The starting design was a 119-residue nanobody that sat with all three CDR loops against a patch of strands, loops and helix residues on its target, 1-(5-phosphoribosyl)-5-[(5-phosphoribosylamino)methylideneamino] imidazole-4-carboxamide isomerase from Thermoprotei. Binding was never measured; all structures and outcomes here were computed predictions.

Target sequence: MIYIMPSIDISDGKAVKRIRGIRGSGIVVGNPIDIASKLYSDGYEYIHVVDLDAAEGRGDNENIIKEIVKIGFKWIQVGGGIRSIEKASRLLSYNVSAIVISTIFYTDTNLFRAILNSIGGEKILVAIDYNSNGNVYIAGWNRGVTTIASALDMIRNYNILGTLFTYISNEGTVKGIDRSICFYASKLDILKEYAGGVSSIEDLVYLKSCGFRFAVIGMALYQGILRGVKYV

Starting nanobody, numbered sequentially like the target: QVQLQESGGGLVQSGGSLRLSCAASRNNFSILEMGWYRQAPGNQRELVASITSGGVTHYVDSVKGRFTISRDIAENTVYLQMNSLNPEDTAVYYCKGEIIYRGRLEDYWGKGTQVTVSS

The target's Lys74 and Trp75 lay at the centre of the site. Binder Glu33 and Glu98 formed salt bridges with the lysine, while binder Ser30, Leu32 and Ile100 rested against the tryptophan. In CDR2, Ser53 hydrogen-bonded to the target's Ser97 and Lys74 backbone.

Applied to the starting design, L32E was predicted to disfavor binding strongly. Binder Leu32 had lain against the rings of target Tyr46 and Trp75. The mutant could not be placed reliably, so its contacts were unknown, but burying a charge against those rings was probably costly.

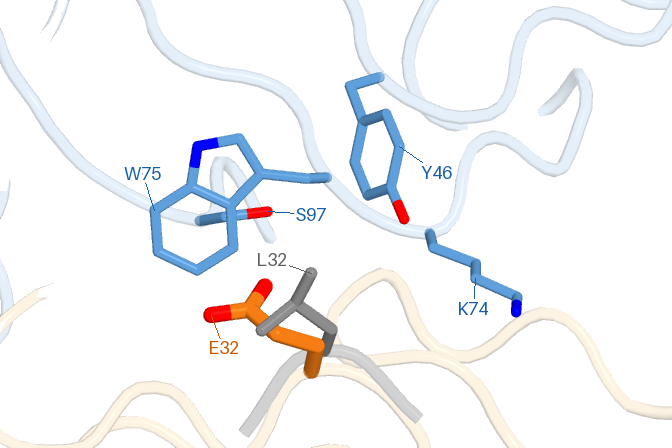
L32E overlaid on the earlier design's pose, with the old side chain in gray, the new one in orange and target Tyr46, Lys74, Trp75 and Ser97 in blue. In every panel, a dashed line is a polar contact in that particular model; a bond that most other predictions lack is treated as absent in the text.

S53R was worth a look, because it impaired predicted binding. The arginine still touched target Ser97, but gave up the serine's hydrogen bonds and brought a positive charge close to target Lys123. Binder Thr52 and Gly54 also lost their respective contacts with target Lys74 and Asn95, suggesting that the long side chain unsettled CDR2.

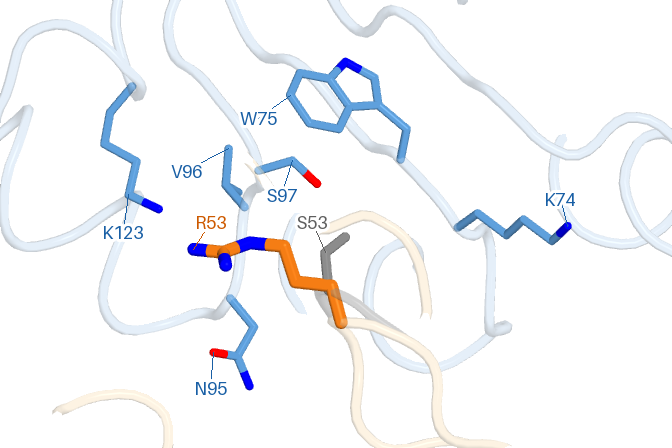
S53R among target Lys74, Asn95, Ser97 and Lys123.

N28Y/S30K/L32I in the binder was expected to lower affinity for the target. Tyr28 only grazed target Asn159, and Ile32 added target Lys74 to the leucine's contacts. Lys30 lay along target Trp75, Glu122 and Leu161, exchanging the serine's hydrogen bond to the Glu122 backbone for one to the target's Ser97 backbone. These contacts did not reveal which edit was responsible.

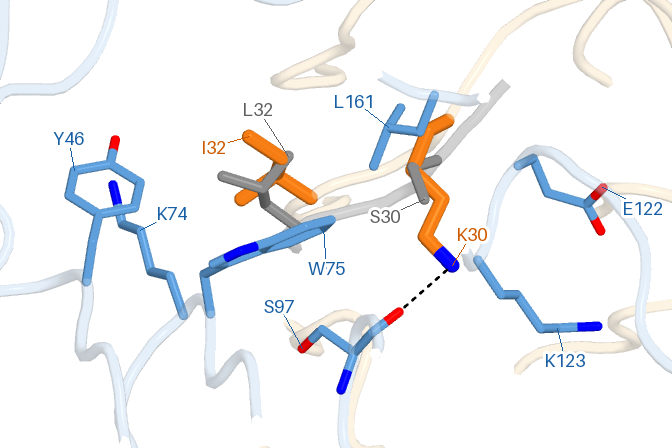
S30K and L32I with target Tyr46, Trp75, Ser97, Glu122 and Leu161.

Predicted binding after N28F was better than that of the starting design. Binder Asn28 had hardly reached target Glu122 and Asn159, whereas the phenylalanine spread across Gly121, Glu122, Asn159, Ile160 and Leu161. The broad ring probably helped by covering surface that had been left open. Binder Leu105 also picked up target Tyr46, and this mutant became the best design so far.

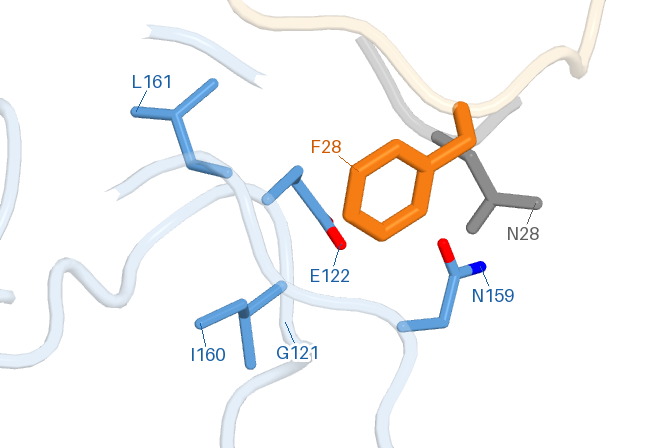
N28F with target Gly121, Glu122, Asn159, Ile160 and Leu161.

Applied to the best design so far, L105V was modelled as binding-neutral. The CDR3 leucine had touched target Tyr3 and Tyr46, and the shorter valine met target Phe214 instead. One aromatic surface seemed to compensate for another, and the leucine was kept.

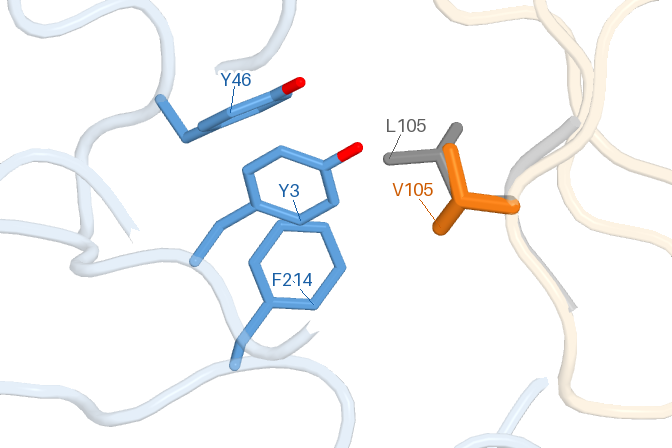
L105V near target Tyr3, Tyr46 and Phe214.

S53D/I100L/L105Y merited a look, because it severely impaired computed binding. No dependable pose emerged to show what became of the hydrogen bonds of binder Ser53 or the nonpolar contacts of binder Ile100 and Leu105. An aspartate side chain normally cannot donate a hydrogen bond as serine does, which may have mattered, but the CDR3 edits could equally have contributed.

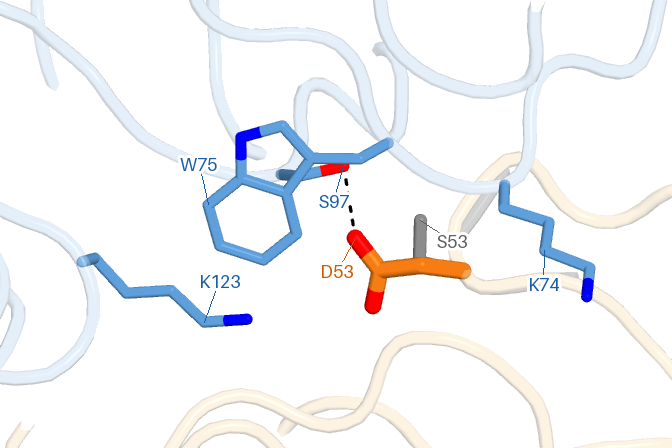
S53D with target Lys74, Trp75, Ser97 and Lys123.

E98N in the binder was expected to leave affinity about intact. The asparagine merely brushed target Lys74, giving up the glutamate's salt bridge to it and its hydrogen bond to target Tyr46, while binder Leu105 gained target Phe214. Those polar bonds may have done little more than repay the cost of stripping water from the glutamate. The edit was not carried forward.

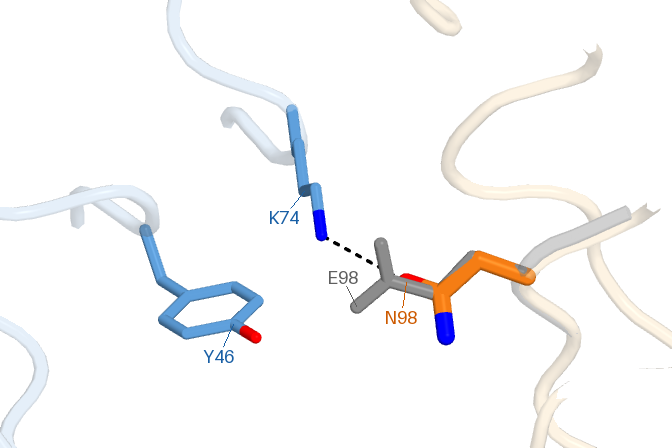
E98N beside target Tyr46 and Lys74.

Modelled binding after F28L was worse than that of the best design so far. The leucine still met target Gly121, Glu122 and Asn159, but fell short of Ile160 and Leu161. This suggested that hydrophobic character alone was not enough, and that the phenylalanine's reach toward those nonpolar residues mattered.

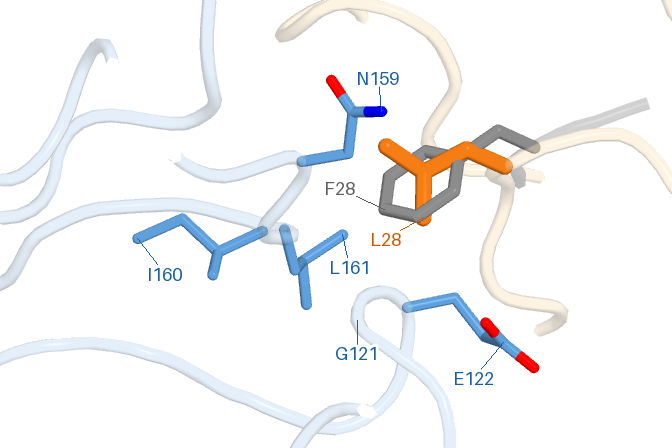
F28L with target Gly121, Glu122, Asn159, Ile160 and Leu161.

Applied to the best design so far, L32M/T52I/G54S was predicted to disfavor binding. Met32 added contact with target Lys74, Ile52 lay against target Gly72 and Lys74, and the Ser54 backbone hydrogen-bonded to target Asn95. However, binder Glu33 no longer packed against Lys74, and binder Val56 left target Lys70 and Gly72. The new side chains may have displaced their neighbours, though no single edit could be blamed.

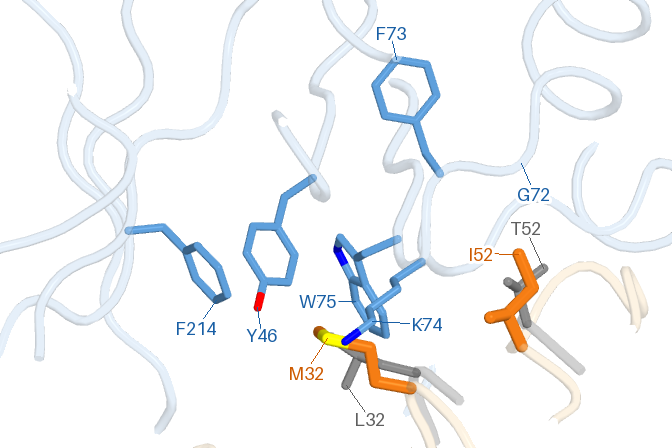
L32M and T52I with target Tyr46, Gly72, Lys74 and Trp75.

F28M/S53T/E98Y was of interest, because it weakened predicted binding. Met28 covered the same target residues as the phenylalanine, and Tyr98 kept the hydrogen bond to target Tyr46 while replacing the Lys74 salt bridge with packing. Thr53 touched target Ser97 without the serine's hydrogen bonds, and other losses included the hydrogen bond from binder framework Arg71 to target Asn95. Disruption around CDR2 was a plausible cause, but was not isolated.

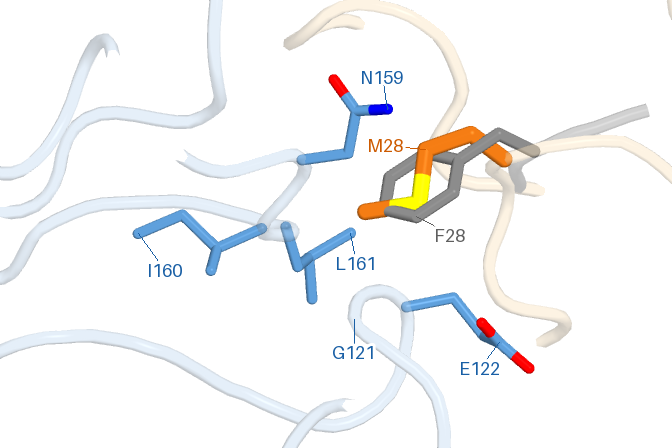
F28M with target Gly121, Glu122, Asn159, Ile160 and Leu161.

R104E in the binder was expected to raise affinity for the target. The CDR3 arginine had made only glancing contact with target Arg213, which carries the same charge. The glutamate formed a salt bridge with it, probably turning a repulsion into an attraction, and binder Leu105 gained target Phe214. The edit joined N28F in the best design so far.

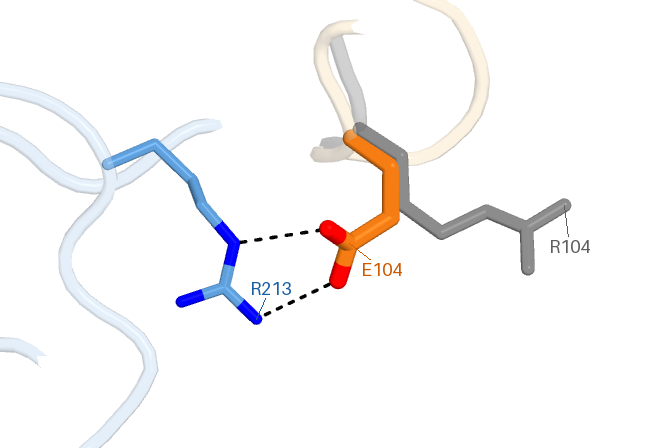
R104E beside target Arg213.

Computed binding after L32I/G54T/V56A was better than that of the best design so far. Where the Gly54 backbone had hydrogen-bonded to target Asn95, Thr54 bonded to the target's Phe73 backbone and nestled against Trp75 and Ile76. Ile32 added target Lys74, and Ala56 kept target Gly72 while releasing Lys70. Binder Thr52 traded packing against Phe73 for a hydrogen bond to its backbone, and binder Ser53 gained a backbone-to-backbone bond with Lys74. Closer pairing of CDR2 with the target's main chain probably helped, though the credit belonged to the set, and all three edits were carried forward.

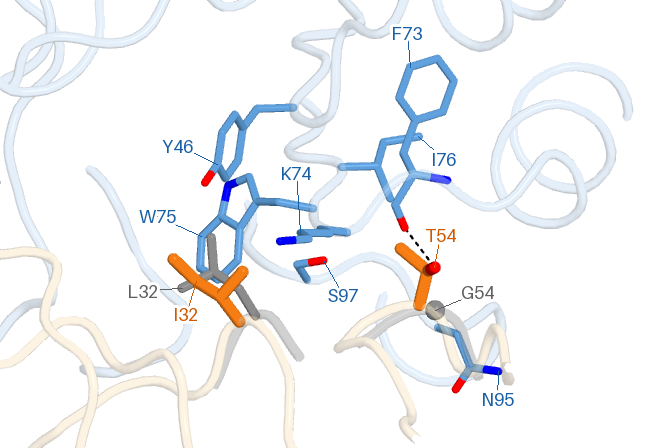
G54T and L32I with target Tyr46, Phe73, Lys74, Trp75 and Ile76.

Applied to this new design, T54I was modelled to disfavor binding. The isoleucine touched target Val69, Gly72, Phe73 and Ile76, but lacked the threonine's hydrogen bond to the Phe73 backbone and its contact with Trp75. Binder Ser30 lost target Leu161, and binder Arg71 its bond to target Asn95. Both side chains are beta-branched, so threonine's hydroxyl or smaller size likely made the difference.

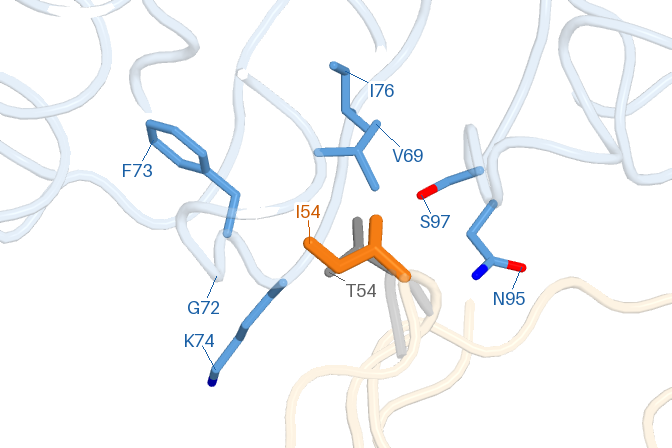
T54I among target Val69, Gly72, Phe73 and Ile76.

T54S/I100F/R102D was worth a look, because it greatly impaired predicted binding. Ser54 kept the bond to the target's Phe73 backbone but no longer rested on Trp75 and Ile76. Phe100 retained target Leu161 and Leu191 while exchanging Trp75 for Arg213, and Asp102, like the arginine before it, only skimmed target Asp189. Binder Ser30, Ile32 and Leu105 also lost packing. Reduced cover of Trp75 was one possible cause, although the edits were not tested separately.

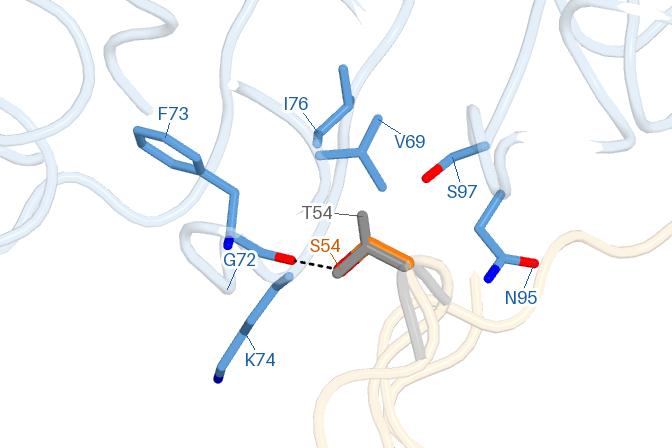
T54S among target Gly72, Phe73, Lys74 and Ile76.

A56T in the binder was expected to leave affinity essentially unchanged. The threonine touched target Gly72 just as the alanine had, and binder Thr52 lost its hydrogen bond to the target's Phe73 backbone at no evident cost. The position seemed to accept either small residue, and the alanine stayed.

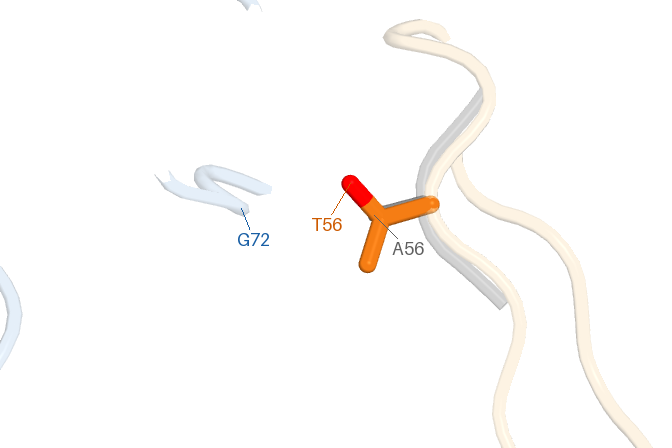
A56T beside target Gly72.

Predicted binding after F29R/I32L/I100D was far worse than that of the best design so far. Binder Ile100 had packed against target Trp75, Leu161 and Leu191, whereas the aspartate scarcely reached the leucines. Arg29 hydrogen-bonded to target Asn159 and the Ile160 backbone, but its neighbour Phe28 came away from target Gly121, Glu122 and Asn159. Leu32 kept the isoleucine's contacts. A charge facing a nonpolar patch and the disturbance of Phe28 were both likely contributors.

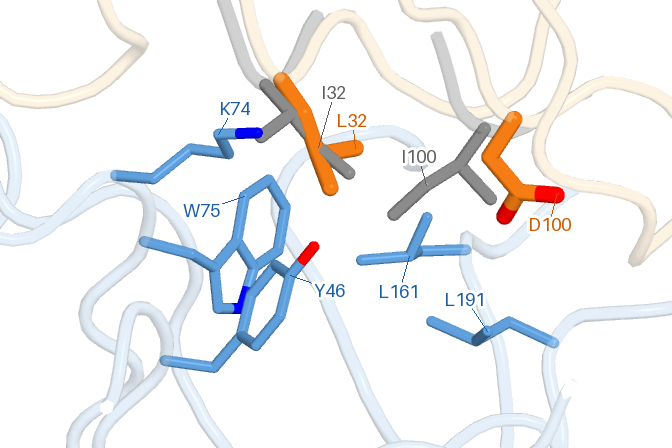
I32L and I100D with target Tyr46, Lys74, Trp75, Leu161 and Leu191.

The best design overall carried N28F/L32I/G54T/V56A/R104E. It was predicted to bind far better than the starting nanobody, with a confidently modelled interface.

Final sequence: QVQLQESGGGLVQSGGSLRLSCAASRNFFSIIEMGWYRQAPGNQRELVASITSTGATHYVDSVKGRFTISRDIAENTVYLQMNSLNPEDTAVYYCKGEIIYRGELEDYWGKGTQVTVSS

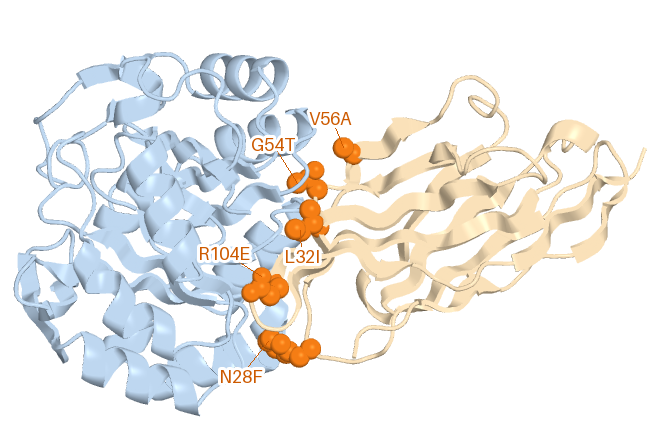
The whole final complex, with the target in pale blue, the binder in pale orange and the side chains that differ from the start as orange spheres.

The predictions favored a binder with a nonpolar core around target Trp75: leucine or isoleucine at position 32, and isoleucine at 100, which also reached target Leu161 and Leu191. Beside that core, they favored phenylalanine at binder position 28, large enough to span from target Gly121 to Leu161. In CDR2 they favored small hydroxyl-bearing residues, Thr52, Ser53 and Thr54, hydrogen-bonded along the backbone of target Phe73 and Lys74. Binder Glu104 suited target Arg213, and binder Glu33 stayed paired with Lys74, although it was never varied.

Binder positions 56, 98 and 105 tolerated the modest single edits tried there. The predictions argued against a smaller side chain at 28, arginine at 53, isoleucine at 54 and an acid at 32, and probably against an acid at 100 as well, though that was tried only in combination.